# Side-chain edits in a minibinder against a Paracoccaceae metallohydrolase

The target was a D-Ala-D-Ala carboxypeptidase family metallohydrolase from Paracoccaceae.

Target sequence: MSRDPIRATYDDWRDFPLHLWRWPNFSPAELACNGTGALRIDPESLDKLQALRDRMGAPLVINSAYRSPLHNRRVGGAPASQHLQAKAFDIRLDGHDPHELEAAAREVGFTSFGRYHGPRYPAPFLHVDDRDAPAQWGNPWPRGEDDPQPAAPPAPDAAPPAPPHEVHGASVGKVSNPLKRKRA

Starting binder sequence: MLTPLERSDRFRREKRRLLREGRSVPAGLWRRYFESSARIIEAEPISPEERQFRLQVLRGFAERLARR

The two are predicted to dock like this:
Amino acid sequence: MSRDPIRATYDDWRDFPLHLWRWPNFSPAELACNGTGALRIDPESLDKLQALRDRMGAPLVINSAYRSPLHNRRVGGAPASQHLQAKAFDIRLDGHDPHELEAAAREVGFTSFGRYHGPRYPAPFLHVDDRDAPAQWGNPWPRGEDDPQPAAPPAPDAAPPAPPHEVHGASVGKVSNPLKRKRA
Amino acid sequence: MLTPLERSDRFRREKRRLLREGRSVPAGLWRRYFESSARIIEAEPISPEERQFRLQVLRGFAERLARR
Repeated sequence: MSRDPIRATYDDWRDFPLHLWRWPNFSPAELACNGTGALRIDPESLDKLQALRDRMGAPLVINSAYRSPLHNRRVGGAPASQHLQAKAFDIRLDGHDPHELEAAAREVGFTSFGRYHGPRYPAPFLHVDDRDAPAQWGNPWPRGEDDPQPAAPPAPDAAPPAPPHEVHGASVGKVSNPLKRKRA
Repeated sequence: MLTPLERSDRFRREKRRLLREGRSVPAGLWRRYFESSARIIEAEPISPEERQFRLQVLRGFAERLARR
């Protein structure tokens, strides 16, 4: 059985064929499984993440993208997690208005959204994914007059961020390329 | 004579072998890998705009690795 090289699962992200890489603001390293370094790319979902980055005009810090089955189990991720299919991204809110980030993510075509914030999540983040059946969960983002809303269902897909010193492709390790950071 | 894809595959496998052995990848091997990857993009039947864009992406990646 022959597989499309861009969609193949690589045991080591360093083995991804770079001539197929078309996402200027992301690297295989930062999208690889935090626990194993394995990589899978869903090119349609990553196209959306790149479009989101373009719309926001500032870097997106990715806590988690692809999760290998072993790592997903270890971090308590759902068995049907979209991270297993490389269709999900956990995006930190650093430097972004969460309302704007989520609205832009909807506009670029992500179909599901999980909001992670509050005392349980001191480093808040937005989960986005490209699943067929749209879903939304988590408490509303705070804004001045946005007091508590009805409780949303718990987030089945998101896992806690990995410790910073053990994260593959952590944003801290991303290269600040001045040419890539120039504003449109 | 090896095609750009065959050359790129050889450099990629050598790079993977070194990494699996816990060894660093020499800068020259990275450079040859990027060069072979660029030749693949240049030969693809894609629009000039897409070609330019993908070559720019590849160059940015190479620049990030050069910083260490």

All structures and binding outcomes described here were predicted computationally rather than measured.

## 1. Ile40→Asn and Glu63→Val

In the binder's second helix, Ile40 rested against the target's His19; Glu63, in the third, had no lasting contact. With both edits, binding was expected to decrease relative to the starting design, which remained the running best. The mutant could not be placed reliably on the target. Polar asparagine may have covered the histidine ring less well, although the edits were not separated.

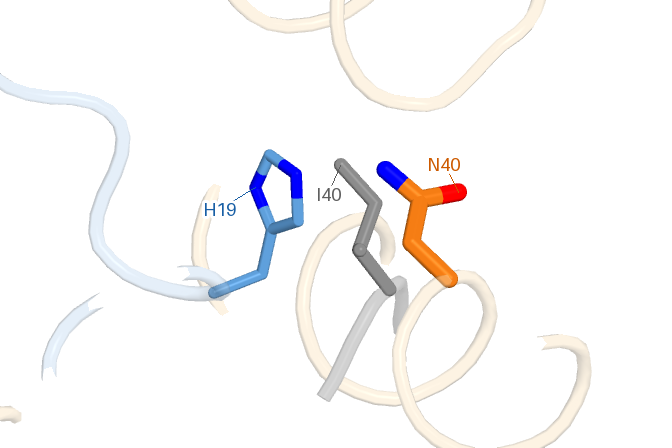
Ile40→Asn beside the target's His19, with the old side chain gray, the new one orange and target residues blue. Throughout, dashed lines are the polar contacts of just the one model drawn; some don't hold up in repeat predictions, and the text doesn't count them.

## 2. Arg16→Lys, Ile40→Thr and Gly60→Lys

Arg16, in the first helix, formed a salt bridge with the target's Asp15. Ile40 touched target His19, while Gly60 had no steady partner. The predicted verdict was a loss, and no dependable binding position emerged. Lysine kept the charge but offered fewer hydrogen-bond donors, and threonine again reduced the nonpolar surface at position 40; either could have mattered.

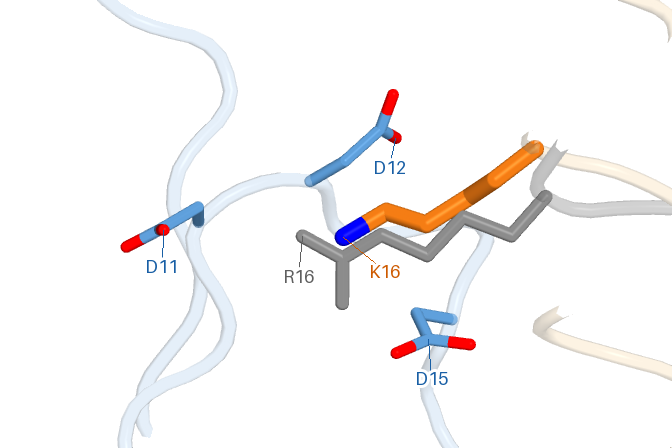
Arg16→Lys laid onto the earlier design's pose, with target Asp11, Asp12 and Asp15.

## 3. Leu5→Ile and Arg54→His

Leu5 only grazed the target's His19, whereas Arg54, in the third helix, hydrogen-bonded to that residue's backbone. Built from the running best, this mutant was predicted to be the weaker binder. Its placement was uncertain, plausibly because histidine was too short to reach the backbone as arginine had.

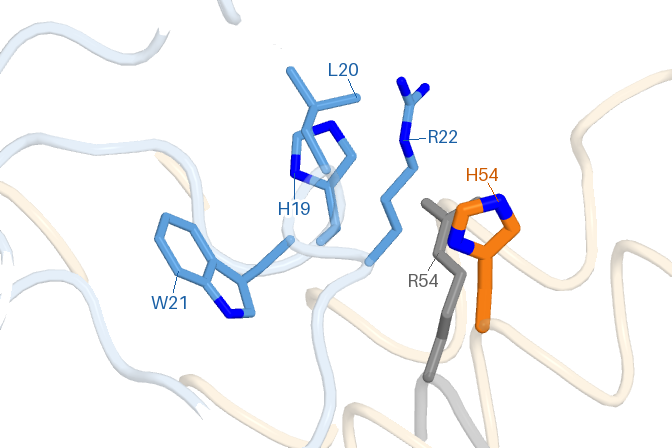
Arg54→His with target His19, Leu20, Trp21 and Arg22.

## 4. Phe34→Tyr and Val57→Gln

Phe34, in the second helix, lay against the target's Leu18, and Val57, in the third, against its Trp21, Arg22 and Pro24. Introducing the pair gave looser predicted binding, with no convincing pose. Both edits brought polar groups into largely nonpolar contacts, and glutamine seemed the greater departure.

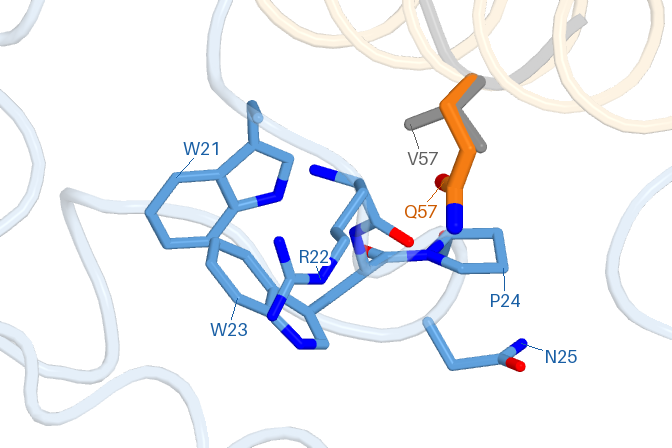
Val57→Gln laid onto the earlier design's pose, with target residues Trp21 to Asn25.

## 5. Gln52→Glu and Phe61→Asn

Both sites lay in the third helix, where Gln52 had no stable contact and Phe61 met the target's Leu18 and Ser27. Against the running best, the predicted advantage went to the mutant, which was carried forward. The binder shifted: Asn61 still touched Leu18, Glu52 remained free, and binder Leu65 gained contact with target Trp13. Removing the bulky ring may have let the helix settle more favorably.

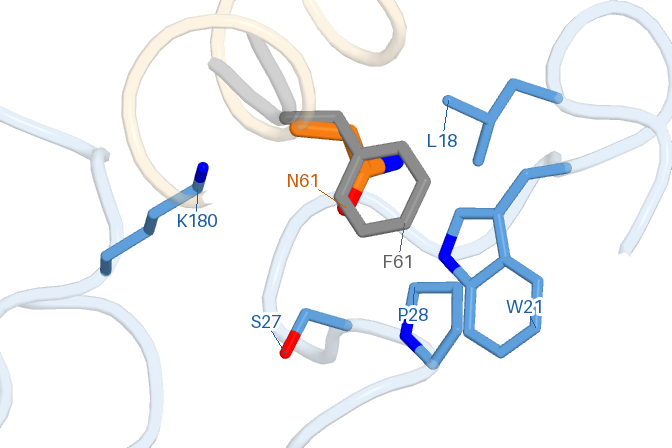
Phe61→Asn, with the old binder laid onto the new pose, near target Leu18, Trp21, Ser27, Pro28 and Lys180.

## 6. Leu19→Val and Arg64→Lys

The binder's Leu19, in the first helix, touched target Arg14, and Arg64, in the third, touched target Ser27. Binding was expected to increase greatly with these edits, and the mutant became the running best.

Val19 kept its contact, while Lys64 merely brushed target Pro24, Asn25 and Phe26. Elsewhere, binder Arg12 gained a salt bridge to target Asp15, Lys15 settled against target Arg14, and Trp30 reached target Trp13. The smaller valine perhaps allowed a closer fit along this stretch, but neither edit was tested alone.

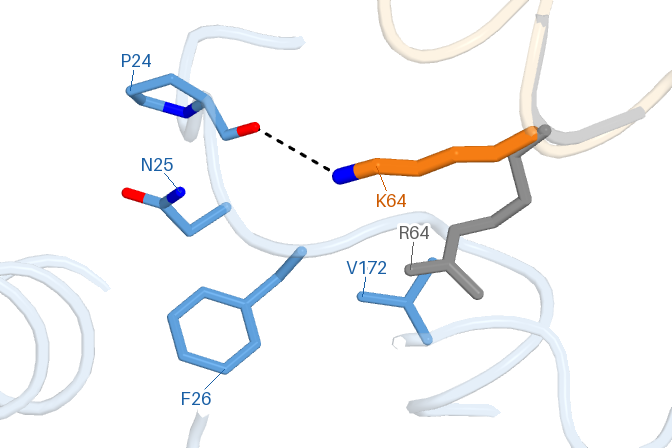
Arg64→Lys, with the old binder laid onto the new pose, near target Pro24, Asn25, Phe26 and Val172.

## 7. Tyr33→Val and Arg67→Asn

Tyr33, in the second helix, hydrogen-bonded to the backbone of target Phe16 and Leu18 and also leaned on Leu18. Arg67 had no regular partner. The computed verdict was a large loss, and the mutant lacked a reliable pose. Valine had neither tyrosine's reach nor its hydroxyl, which probably cost the binder an anchor.

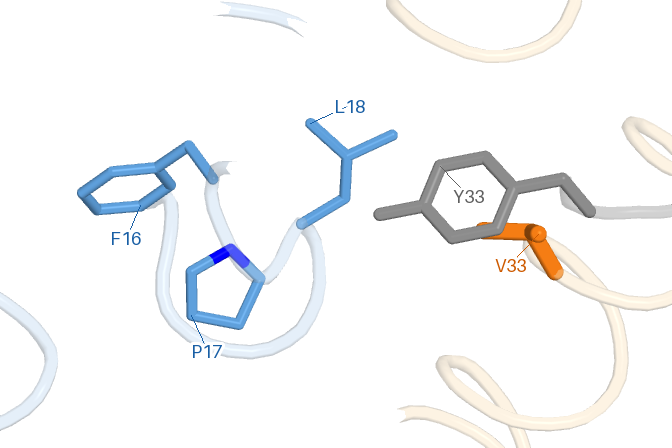
Tyr33→Val with target Phe16, Pro17 and Leu18.

## 8. Leu5→Glu, Lys15→Met and Lys64→Arg

Leu5 skimmed the target's His19, Lys15 touched target Arg14 and hydrogen-bonded to its backbone, and Lys64 lightly met target Pro24 to Phe26. This mutant was modelled as the stronger binder and replaced the running best.

The restored Arg64 hydrogen-bonded to the backbone of Pro24, while Glu5 and Met15 made no steady contacts. Binder Arg12 traded its salt bridge with target Asp15 for packing. The new backbone bond may have outweighed these losses, suggesting that lysine had not driven the earlier gain.

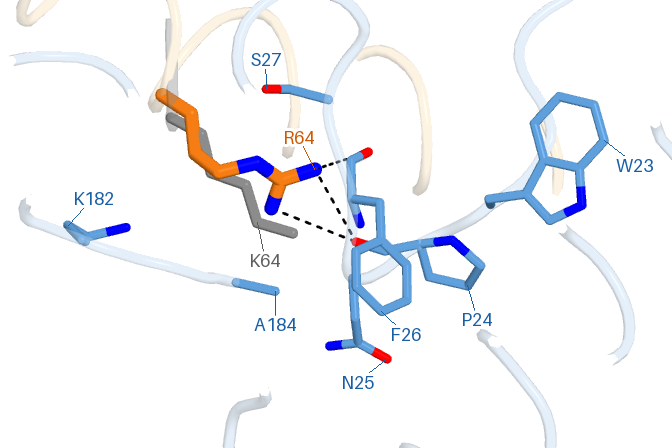
Lys64→Arg with target residues Trp23 to Ser27, Lys182 and Ala184.

## 9. Ile41→Met and Asn61→Arg

Ile41, in the second helix, contacted the target's His19, and Asn61 now sat against target Ser27. With these edits, predicted binding became much looser, and no trustworthy pose was found. A long, charged arginine may have crowded position 61, or flexible methionine may have held the histidine less firmly.

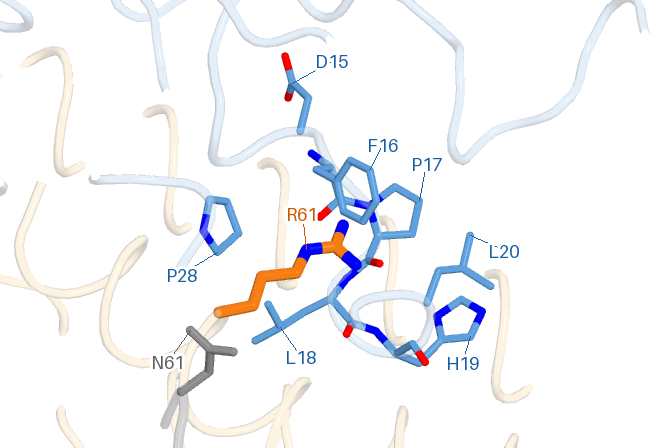
Asn61→Arg laid onto the earlier design's pose, with target residues Asp15 to Leu20 and Pro28.

## 10. Trp30→Val, Phe34→Val and Arg68→Val

The binder's Trp30, Phe34 and terminal Arg68 touched target Trp13, Leu18 and Leu179, respectively. The predicted advantage lay with the running best. None of the valines kept a steady contact, although binder Arg12 picked up target Arg14. Valine was apparently too short to span these gaps.

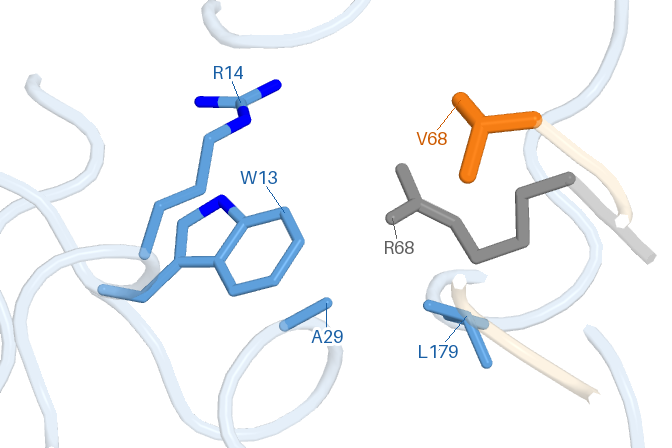
Arg68→Val with target Trp13, Arg14, Ala29 and Leu179.

## 11. Glu44→Lys, Arg64→Glu and Arg67→Ile

Glu44, in a binder loop, made glancing contact with target His19. Arg64 bonded to the backbone of target Pro24, and Arg67 was unengaged. Binding was expected to fall sharply, and the mutant's position could not be established. Glutamate could not donate a hydrogen bond to a backbone carbonyl, making position 64 the likeliest cause.

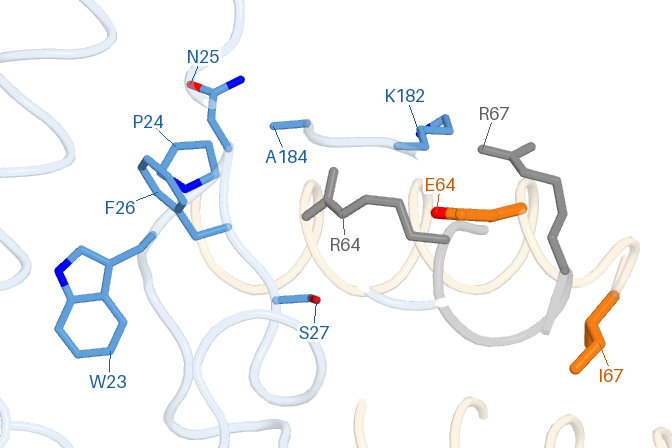
Arg64→Glu and Arg67→Ile laid onto the earlier design's pose, with target residues Trp23 to Ser27, Lys182 and Ala184.

## 12. Tyr33→Asn, Ser37→His and Leu58→Asp

Tyr33 held the backbone of target Phe16 and Leu18, Ser37 adjoined target His19, and Leu58, in the third helix, touched Leu18. The predicted verdict was a heavy loss.

The binder moved to another surface, where Asn33 hydrogen-bonded to target Asp94, His37 bonded to target Arg92 and touched Ala123, and Asp58 formed a salt bridge with Arg92. Polar replacements around Leu18 had probably dismantled the original interface, and the new contacts did not compensate.

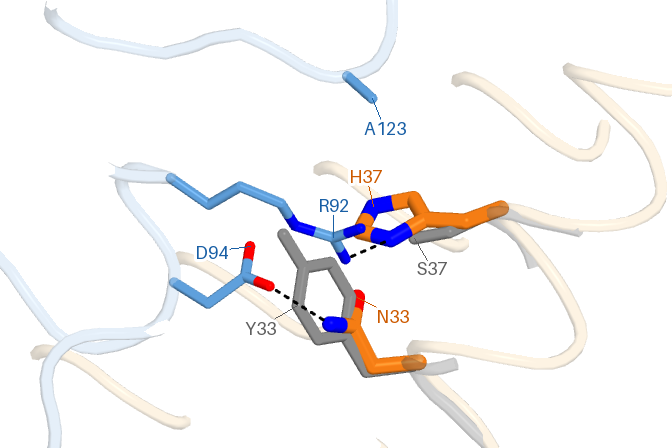
Tyr33→Asn and Ser37→His, with the old binder laid onto the new pose, near target Arg92, Asp94 and Ala123.

## 13. Tyr33→Phe, Ile41→Gln and Asn61→Asp

Tyr33 bonded to the target backbone at Phe16 and Leu18, while Ile41 and Asn61 touched target His19 and Ser27, respectively. The mutant was predicted to be a far weaker binder, with no credible pose. Phenylalanine kept the ring but lacked the hydrogen-bonding hydroxyl. Added polarity at position 41 and charge at 61 could equally have contributed.

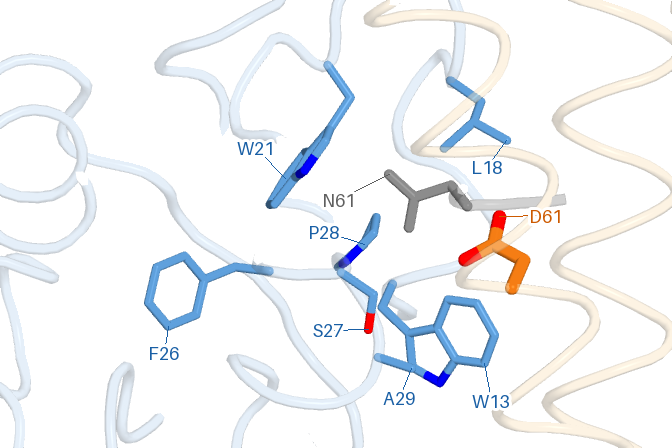
Asn61→Asp laid onto the earlier design's pose, with target Trp13, Leu18, Trp21 and Phe26 to Ala29.

## 14. Leu65→Arg and Arg68→Trp

Near the binder's C-terminus, Leu65 lay against target Trp13 and Leu18, and Arg68 against target Leu179. Predicted binding held about steady, and the edits were not kept. Arg65 had no lasting contact and Asn61 lost target Ser27, but Trp68 spread over target Trp13, Leu18, Ser27, Pro28 and Ala29. The indole seemingly took over the surface that leucine had vacated.

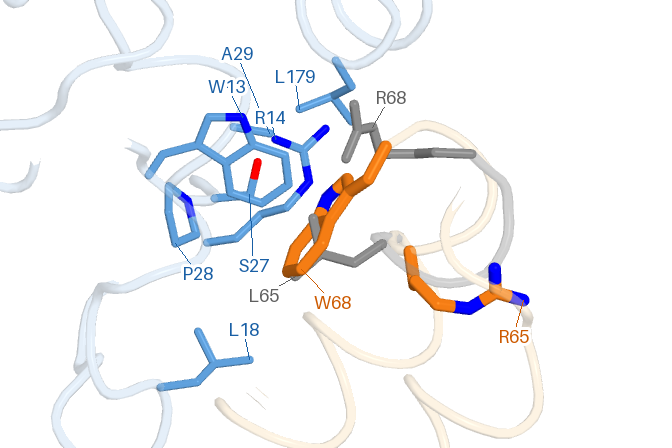
Arg68→Trp and Leu65→Arg with target Trp13, Arg14, Leu18, Ser27, Pro28, Ala29 and Leu179.

## 15. Val57→Tyr and Asn61→Gln

Val57 fitted against target Trp21, Arg22 and Pro24, and Asn61 against target Ser27. The computed comparison favored the running best.

In a shifted pose, Tyr57 touched target Leu18, Trp21, Pro24 and Ser27, and Gln61 reached target Leu179. Binder Arg54 and Gln56 gained contacts too, but Arg64 lost its bond to Pro24 and Leu65 left target Trp13. The larger side chains probably displaced the end of the third helix.

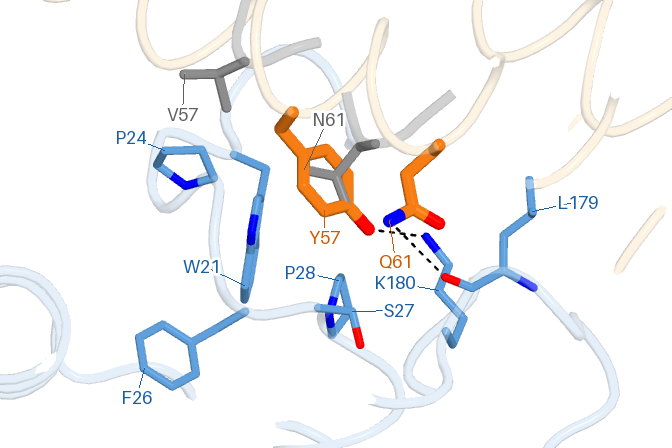
Val57→Tyr and Asn61→Gln with target Trp21, Pro24, Phe26, Ser27, Pro28, Leu179 and Lys180.

## 16. Tyr33→Leu and Phe34→Tyr

Both binder residues touched target Leu18, with Tyr33 also bonding to the backbone there and at Phe16. Binding was expected to drop markedly relative to the running best. Tyr34 preserved its contact, whereas Leu33 made no steady one, and binder Arg12 lost target Pro17. This pointed toward position 33, where hydrophobicity alone appeared insufficient.

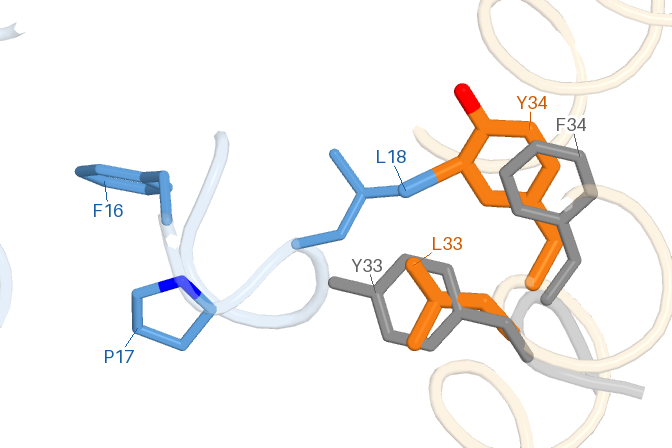
Tyr33→Leu and Phe34→Tyr with target Phe16, Pro17 and Leu18.

## 17. Glu14→Phe and Val57→Gln

Glu14, in the first helix, had no stable target contact, and Val57 met target Trp21, Arg22 and Pro24. The predicted verdict was a large loss, without a well-defined pose. Glutamine at position 57 had now accompanied losses with different partner edits, suggesting that it suited this patch poorly.

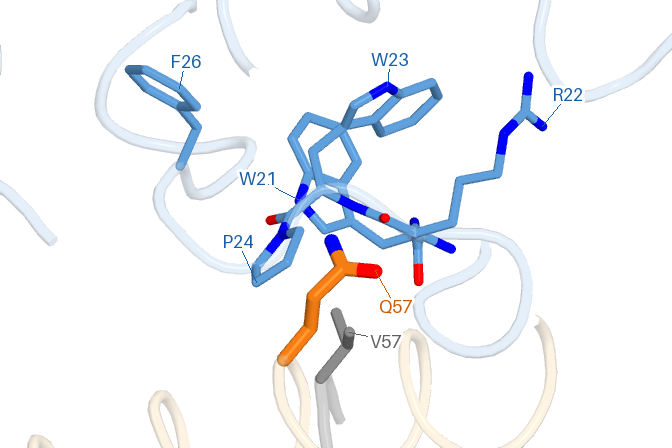
Val57→Gln laid onto the earlier design's pose, with target residues Trp21 to Pro24 and Phe26.

## 18. Arg16→Asn and Arg67→Gln

Arg16 lay against the target's Asp15 and formed a salt bridge with it, while Arg67 had no steady partner. This mutant was modelled as much the weaker binder. Asn16 still hydrogen-bonded to Asp15, and Gln67 stayed unengaged. A short, neutral amide apparently could not replace arginine's charge and packing.

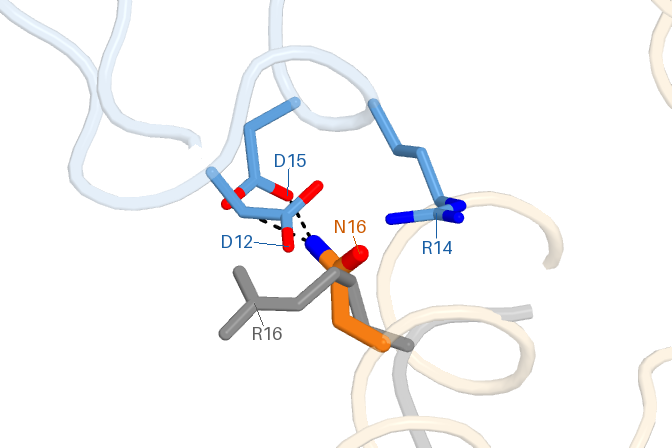
Arg16→Asn with target Asp12, Arg14 and Asp15.

## The best design and what the target favored

Mutant 8 was the best overall, with a confidently modelled interface and far better predicted binding than the start. It carried Leu5→Glu, Lys15→Met, Leu19→Val, Gln52→Glu and Phe61→Asn, position 64 having returned to arginine.

Final binder sequence: MLTPEERSDRFRREMRRLVREGRSVPAGLWRRYFESSARIIEAEPISPEEREFRLQVLRGNAERLARR

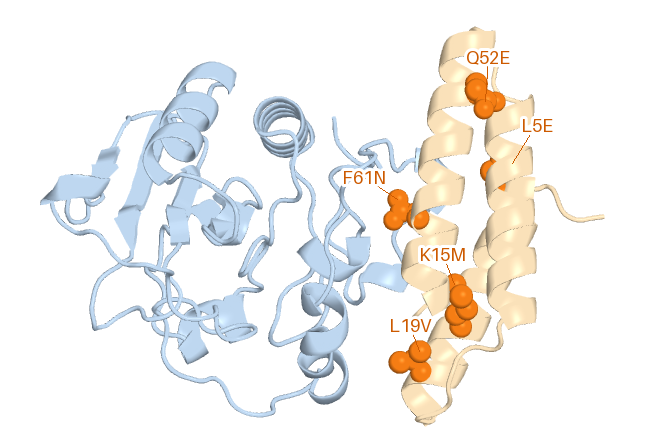
The final complex, with the target pale blue, the binder pale orange and side chains that differ from the start as orange spheres.

The predictions favored a binder covering the target from Trp13 to Ser27, combining nonpolar packing with hydrogen bonds to the backbone. Because edits came in groups, each positional preference remained an inference.

Binder Tyr33 had the strongest support: every mutant replacing it suffered a large predicted loss, consistent with a need for both ring and hydroxyl at target Phe16 and Leu18. Arginine was favored at binder position 16, opposite target Asp15, and at 12, 54 and 64, where it reached the backbone of target Asp15, His19 and Pro24, respectively.

The favored packing placed binder Ile40 and Ile41 beside target His19, Phe34 and Leu58 on target Leu18, and Trp30 and Leu65 on target Trp13. Compact side chains were preferred at Val19, Val57 and Asn61. The predictions argued against enlarging positions 57 and 61, shortening the aromatics at 30 and 34, making the nonpolar contacts polar, or removing the positive charge at 16 and 64.